# Side-chain swaps in a minibinder against a thioesterase

The target was a thioesterase from *Thermaurantimonas aggregans*.

Target sequence: MEISKEELLRKFNERSRTTLMDTLHIQYTDVGPDYLVAEMPVGPQVHQPYGVLHGGATAALAESVGSAASALHIDRNTQQVYGIEISCNHLRSISEGKVVATAKAIHLGRSTHLWEIEVRDTEGKLISHCKLTNMVVSKRN

Starting binder: STFSFKGMSPRNVVIMIYDVYFGDQNADEIAAIVKGNGKDVAAELKRMAKNFPKEDKELAKRVLELAQ

Co-folded model of the target and the binder:
């Protein structure tokens, strides 16, 4: 049995309204059981002083897509996900267009999720390689 | 544009059904999806529904009755 990718992506993008993801114009564009894809436009709003994509904006994109991907694997009525560490290696500069971040699961444990995030331009060139560690905790209600 | 539940745990299937479909409150639609994914998914929905908000608990009860 299957579910609609379009409806699931709509839910992710609706949750992004009035958040940092909305501010950065991050949109979720593809989803599967162990991956999530998002894109972010590159322009003056995310430049660092020398006119290329700010490494911090890339880190925000990577954290966003990795944390949203973790949400596919928790019961939101009993659990929460918190990012506890992100590492990003910024390997290539880009000044315009858009970047595409793909989060793919390395490990989906009971209390720890580990995501690899590759950030690429539209030609497939690697801009940044990131890893995100999320902690899964029980809610108190 | 769909993706398959193949290889997913019953828990992950319930998480996705809840996130995508429970907001629409269409018990017949949800029951068809649950029935199509087997008794392990139905059992997991019953277990997880204990922690749902009241409205969603009632929906899950109707879904489980329809999915038998």
């Amino acid at each position: 049995m299957e579910i609609s990718k379009e409806e699931l992506l709509r839910k992710f993008n609706e949750r992004s309204r009035t958040t940092l993801m909305d501010t950065l114009h991050i949109q979720y564009t593809d989803v599967g059981p162990d991956y999530l894809v998002a894109e972010m436009p590159v322009g003056p709003q995310v430049h660092q002083p020398y006119g290329v994509l700010h490494g911090g904006a890339t880190a925000a994109l990577a954290e966003s897509v990795g944390s949203a991907a973790s949400a596919l694997h928790i019961d939101r009525n009993t659990q929460q996900v918190y990012g506890i560490e992100i590492s990003c290696n910024h390997l290539r500069s880009i000044s315009e267009g858009k970047v595409v971040a793909t989060a793919k699961a390395i490990h989906l444990g009971r209390s720890t999720h580990l995501w690899e995030i590759e950030v690429r331009d539209t030609e497939g060139k690697l801009i940044s390689h990131c890893k995100l560690t999320n902690m899964v905790v029980s809610k108190r209600n | 544009s769909t993706f398959s539940f193949k290889g997913m745990s019953p828990r992950n299937v319930v998480i996705m059904i809840y996130d995508v479909y429970f907001g629409d409150q269409n018990a017949d639609e949800i029951a068809a999806i649950v029935k199509g994914n087997g008794k392990d998914v139905a059992a997991e929905l019953k277990r997880m529904a204990k922690n749902f908000p009241k409205e969603d608990k009632e929906l899950a009860k109707r879904v489980l009755e329809l999915a038998q």

All structures and binding outcomes described here were computed, and none was measured.

## 1. N12Q and F52Y

The first mutant swapped N to Q at position 12, in the binder's first helix, and F to Y at position 52, in a loop. N12 had only grazed the target's L72 and H73, and F52 its N77.

The mutant outperformed the starting design in silico and became the parent. Q12 packed against target P33 and H73 and hydrogen-bonded to the P33 backbone, while Y52 stayed peripheral. Glutamine's longer reach was the likelier benefit, although neither swap was tested alone.

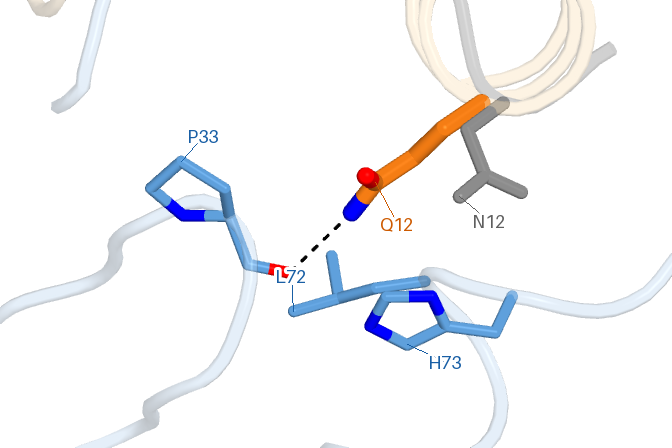
N12Q near target P33, L72 and H73, with the old side chain in gray, the new one in orange and target residues in blue. In every panel, a dashed line is a polar contact in that particular model; the text counts only contacts that most of the models share.

## 2. F3N

Next came F to N at position 3, in the binder's N-terminal loop. F3 had shared a backbone hydrogen bond with target I3 and rested against I3, K5, L8, V31, G32 and P33.

This mutant was a far poorer predicted binder and was discarded. The model could not place it reliably on the target. A small polar amide probably could not replace a ring on this largely nonpolar patch.

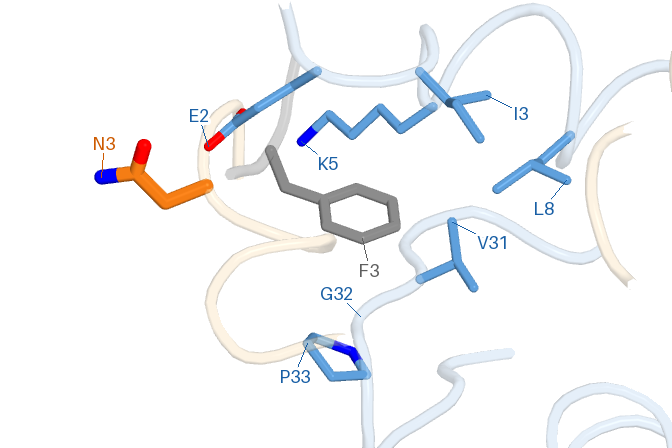
F3N beside target I3, L8, V31, G32 and P33.

## 3. F3L

The same ring, seated between target I3, L8 and P33, was swapped from F to L at position 3.

Binding was predicted to be much weaker, and the parent stood. Again no dependable pose emerged. Since leucine is also nonpolar, the site seemed to need phenylalanine's size or flat shape as well.

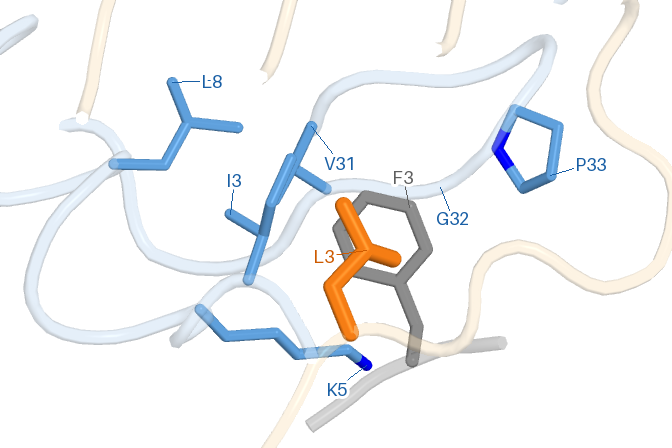
F3L among target I3, K5, L8, V31, G32 and P33.

## 4. D19E and N37A

This mutant combined D to E at position 19, in the first helix, with N to A at position 37, in the second. D19 had formed salt bridges with target R15 and R76, and N37 had leaned on target M1.

The pair was computed to be favorable, and both swaps were carried forward. E19 kept the salt bridges and added a backbone hydrogen bond to target K11, while A37 hardly reached M1. Binder M16 gained packing on target I3, although binder Y21 lost it. The longer acid may have met the arginines more comfortably, but its share of the gain was not isolated.

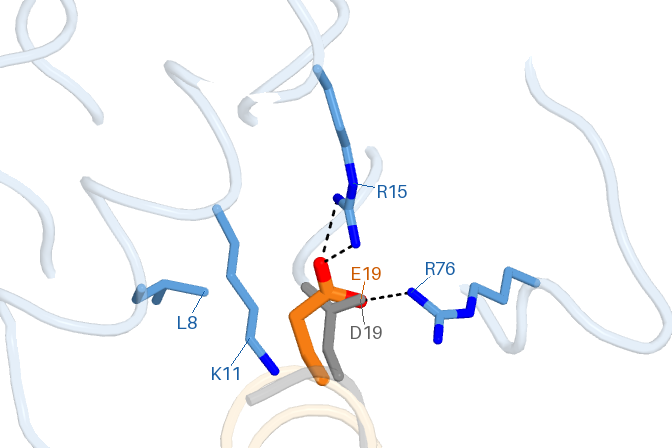
D19E with target L8, K11, R15 and R76.

## 5. I15S and V20Q

The first helix received I to S at position 15 and V to Q at position 20. I15 had packed against target H73 and I74. V20 had touched target L8, and its backbone had hydrogen-bonded to target K11.

The mutant underperformed badly in silico and was dropped. S15 retained only I74, whereas Q20 preserved valine's contacts and added a hydrogen bond to target R15. Binder F5 also lost its backbone bond to target M1. Giving up nonpolar bulk at position 15 was a plausible cause, though either swap could have contributed.

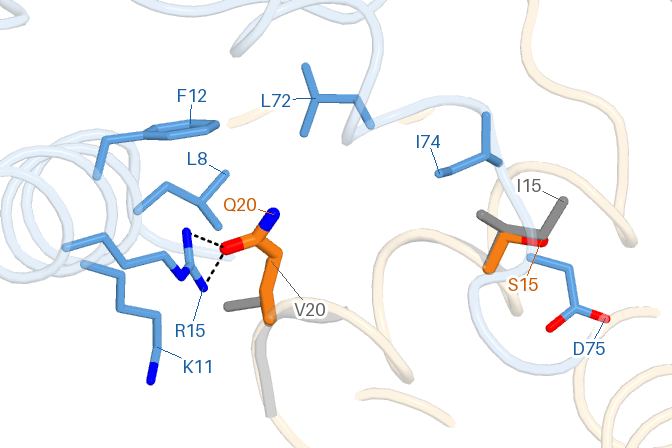
I15S and V20Q near target L8, K11, R15 and I74, with the old binder superimposed on the new pose.

## 6. E19S and P53T

Here the swaps were E to S at position 19 and P to T at loop position 53. E19 had paired with target R15 and R76, while P53 had merely brushed target N77.

The model rated this mutant less likely to bind, so the parent remained. S19 made only glancing contact with target K11 and R15, and T53 stayed marginal. Loss of the salt bridges offered the simplest explanation, although removing proline may also have loosened the loop.

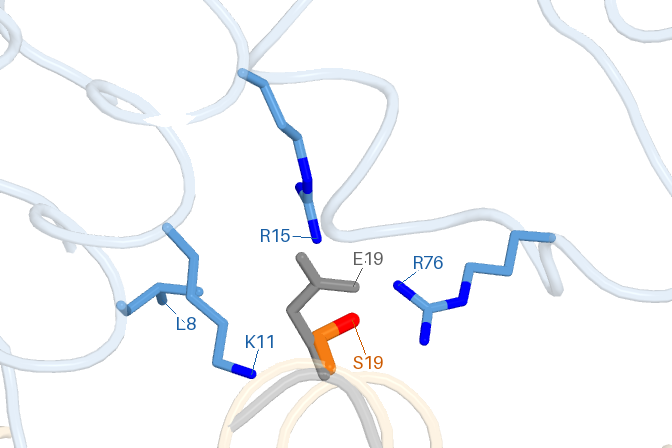
E19S near target K11, R15 and R76.

## 7. E19R

A single swap, E to R at position 19, reversed the charge of the residue that had bridged target R15 and R76.

The result was a poorer predicted binder and was not kept. R19 packed on target A71 and R76 and hydrogen-bonded to the A71 backbone, but its positive charge lay near R15. Binder Y52 gained contacts with target D75 and T78, while binder Y18 lost its bond to target N77. The new contacts apparently could not repay the exchange of attraction for repulsion.

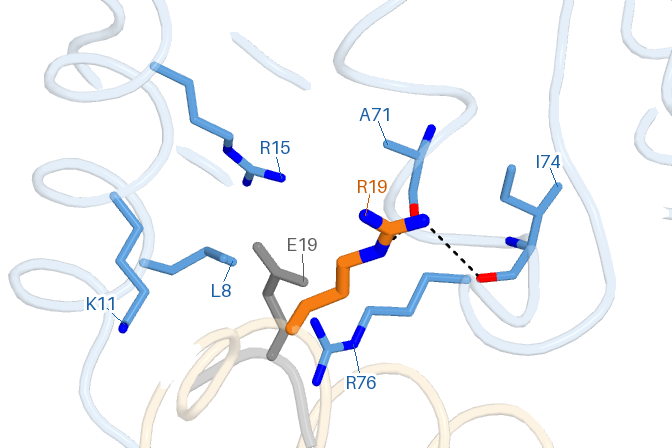
E19R with target R15, A71 and R76.

## 8. R11K and Y18H

This mutant carried R to K at position 11 and Y to H at position 18, both in the first helix. R11 had hydrogen-bonded to target Q79. Y18 had lain against target R76 and N77, with a hydrogen bond to N77.

It was predicted to bind more weakly and was set aside. K11 of the binder kept the Q79 bond and added packing on target I74, but H18 scarcely touched tyrosine's partners. The shorter ring looked the likelier culprit.

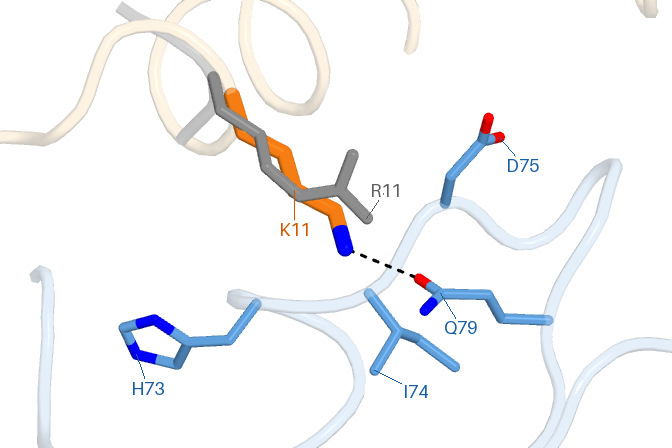
R11K beside target H73, I74, D75 and Q79.

## 9. F5R

The N-terminal loop was changed from F to R at position 5. F5 had covered target M1, E2 and I3 and shared a backbone hydrogen bond with M1.

This mutant was a better predicted binder and became the parent. R5 itself packed only on M1, but binder F3, M8 and Q12 gained packing on target S4, M1 and P33, respectively. The loop may have settled better without the ring, since arginine's own contacts did not explain the gain.

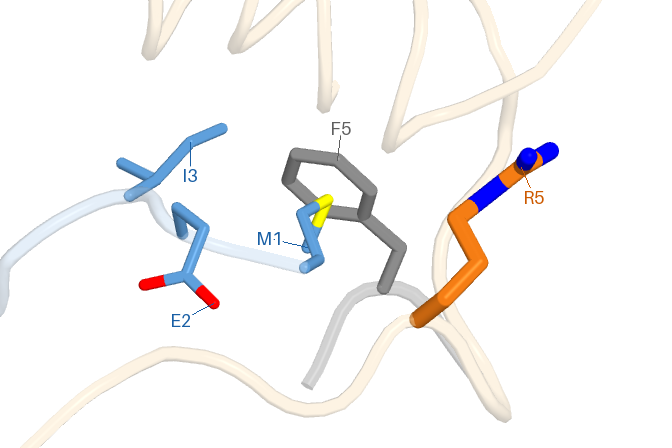
F5R next to target M1, E2 and I3.

## 10. I15F

The next swap was I to F at position 15, where the binder's isoleucine had nestled against target L72, H73 and I74.

It was computed to be strongly unfavorable and was rejected. F15 touched target H73, I74 and D75 but no longer L72. Binder F3 lost contact with target P33, and binder Q12 lost a hydrogen bond to H73. The larger ring probably fitted poorly and disturbed neighboring contacts.

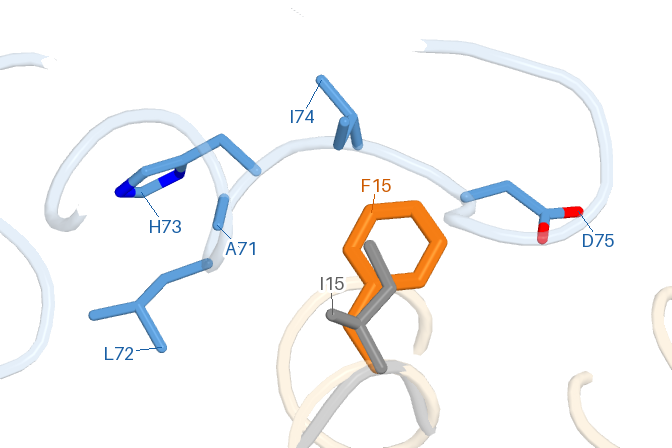
I15F against target L72, H73, I74 and D75.

## 11. E19R and G23W

E to R at position 19 was combined with G to W at position 23, in the loop after the first helix. E19 had been salt-bridged to target R15 and R76, whereas G23 had no lasting target contact.

By the model, the mutant was far less likely to bind, and the parent stayed. Its pose was too uncertain to interpret. Charge repulsion was a likely factor, and any added cost of replacing the flexible glycine was unclear.

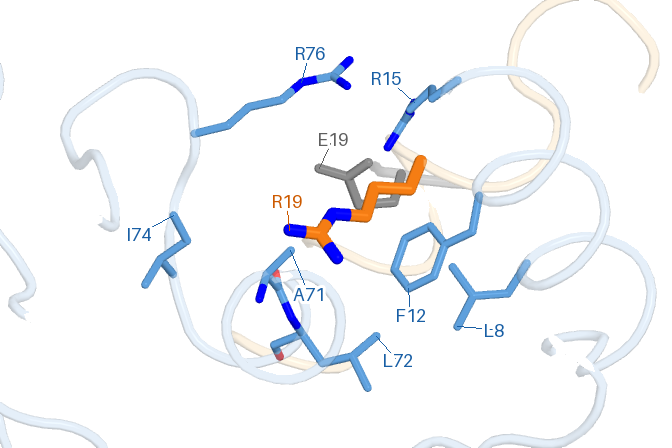
E19R near target R15, A71 and R76, with the mutant superimposed on the parent's pose.

## 12. Y18R

This mutant swapped Y to R at position 18. The binder's tyrosine had packed along target R76 and N77 and hydrogen-bonded to N77.

It underperformed the parent in silico and was not retained. R18 kept the hydrogen bond, but lost the packing and brought a positive charge close to R76. The hydrogen bond alone thus seemed insufficient.

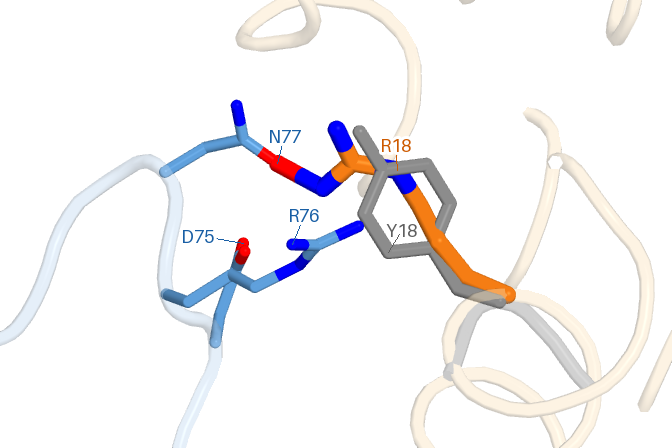
Y18R with target D75, R76 and N77.

## 13. F3Y and I17V

The swaps were F to Y at position 3 and I to V at position 17, in the first helix. F3 had occupied the patch around target I3, L8, V31 and P33, and I17 had touched target I3.

Much weaker binding was predicted, and neither swap was kept. V17 still reached I3. Y3 held its backbone bond but lost packing on target I3, S4, L8 and V31. The added hydroxyl probably kept the ring from seating, though a contribution from V17 could not be excluded.

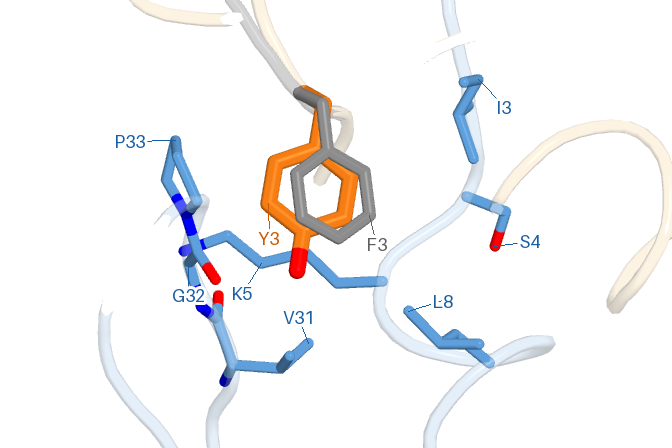
F3Y among target I3, S4, L8, V31 and P33.

## 14. V13T and E19R

In the first helix, V to T at position 13 accompanied E to R at position 19. V13 had packed on target M1, and E19 had paired with target R15 and R76.

The combination was computed to be unfavorable, leaving the parent unchanged. T13 only skimmed target M1 and I3. R19 bonded to the backbone of target A71 but sat near both target arginines, so repulsion again offered a likely reason.

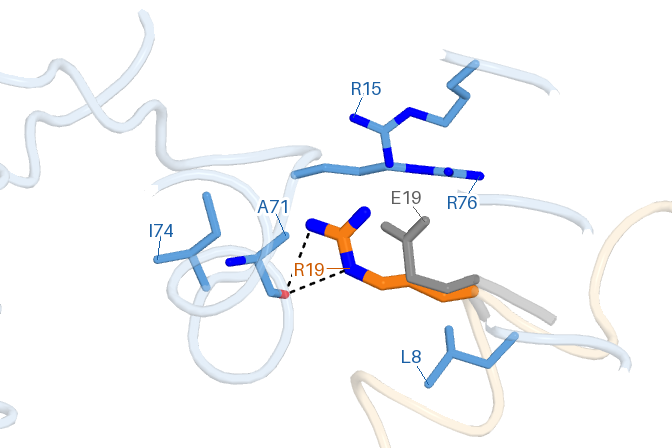
E19R beside target R15, A71, I74 and R76.

## 15. E19R

E to R at position 19 was now made alone in the parent carrying R5, replacing the acid that had engaged target R15 and R76.

The mutant was a much poorer predicted binder and was abandoned. No trustworthy pose was found. Charge reversal was therefore sufficient for a large predicted loss without G23W, although the contacts did not explain why the loss had been milder alongside V13T.

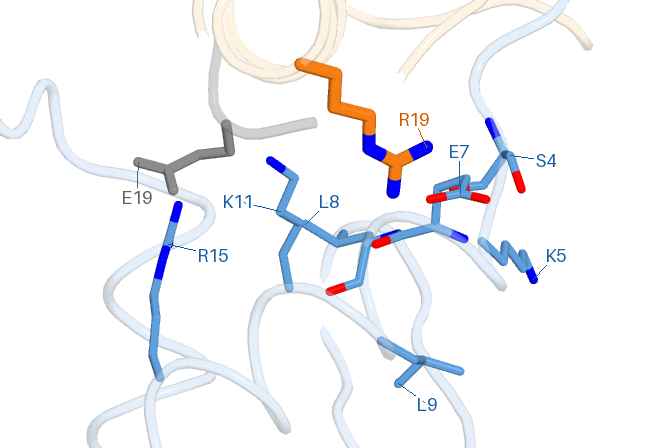
E19R with target E7, L8, K11 and R15, the mutant superimposed on the parent's pose.

## 16. R11D and Y18R

This mutant joined R to D at position 11 with Y to R at position 18. Binder R11 had hydrogen-bonded to target Q79, and Y18 had rested on target R76 and N77.

The model judged it far less likely to bind, and it was discarded. It had no well-defined pose. Y18R alone had cost less, suggesting that the short, acidic D11 added to the damage, perhaps by failing to reach Q79.

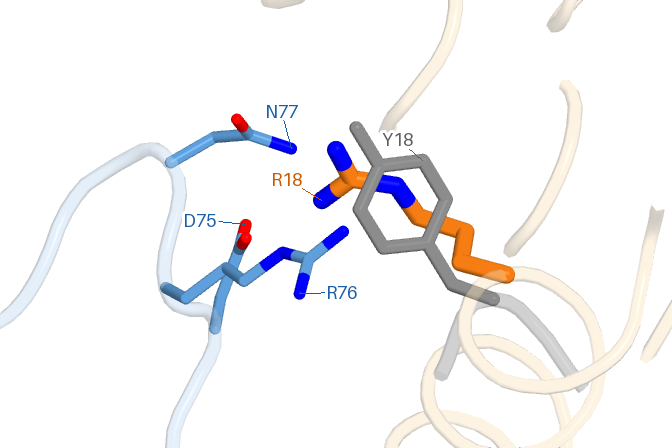
Y18R near target D75, R76 and N77, with the mutant superimposed on the parent's pose.

## 17. R5F and A37P

R to F at position 5 was paired with A to P at position 37. Both binder residues had packed against target M1.

The mutant underperformed by a wide margin in silico, so the parent was retained. F5 recovered its earlier contacts and P37 still touched M1, but binder M8 and V13 lost that methionine. Undoing F5R probably explained part of the loss, and proline, which lacks a backbone NH, may have strained the second helix.

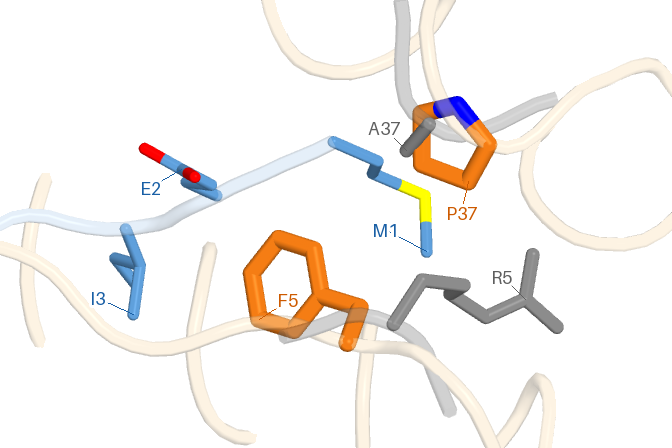
R5F and A37P around target M1, E2 and I3.

## 18. R5K and A37L

The same neighbors of target M1 were swapped from R to K at position 5 and from A to L at position 37.

This mutant was predicted to bind more weakly and was not adopted. The binder's K5 made no persistent contact, L37 packed on target I3 instead, and binder M8 and V13 again lost M1. Disrupted packing around that methionine was a plausible cause, but could not be assigned to either swap.

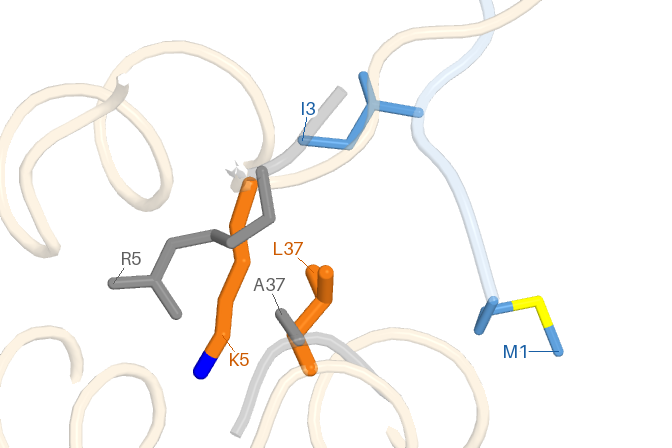
R5K and A37L near target M1 and I3.

## What the predictions favored

The best design was mutant 9, which carried F5R, N12Q, D19E, N37A and F52Y and was a far better predicted binder than the starting design.

Final binder: STFSRKGMSPRQVVIMIYEVYFGDQNADEIAAIVKGAGKDVAAELKRMAKNYPKEDKELAKRVLELAQ

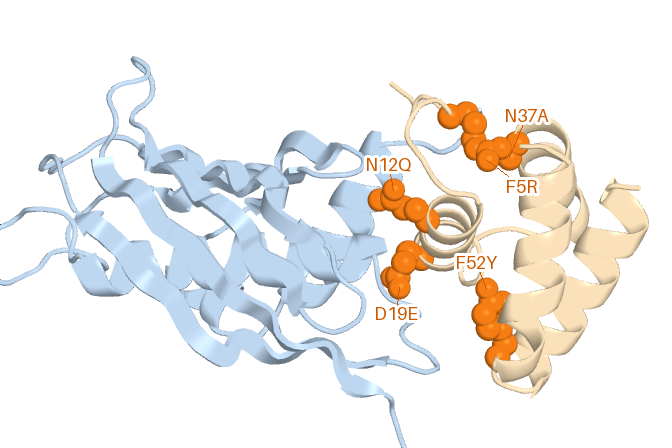
The final complex, with the target in pale blue, the binder in pale orange and side chains that differ from the start as orange spheres.

The predictions favored an interface carried by the binder's N-terminal loop and first helix. At binder position 3 they preferred phenylalanine, seated on target I3, L8, V31 and P33, over smaller or more polar residues. At position 15 they preferred isoleucine against target L72 to I74, with both phenylalanine and a serine-containing mutant faring much worse.

Near target R15 and R76, the model favored an acid at binder position 19 and tyrosine at 18, and disfavored arginine at either. Long polar side chains at 11 and 12 suited target Q79 and the P33 backbone, although the evidence came from paired swaps. Around target M1, arginine was preferred to phenylalanine at binder position 5, and the best design had a small alanine at 37. The predictions argued against charge repulsion, ill-fitting bulk and a proline in the second helix, even where a swap made new contacts.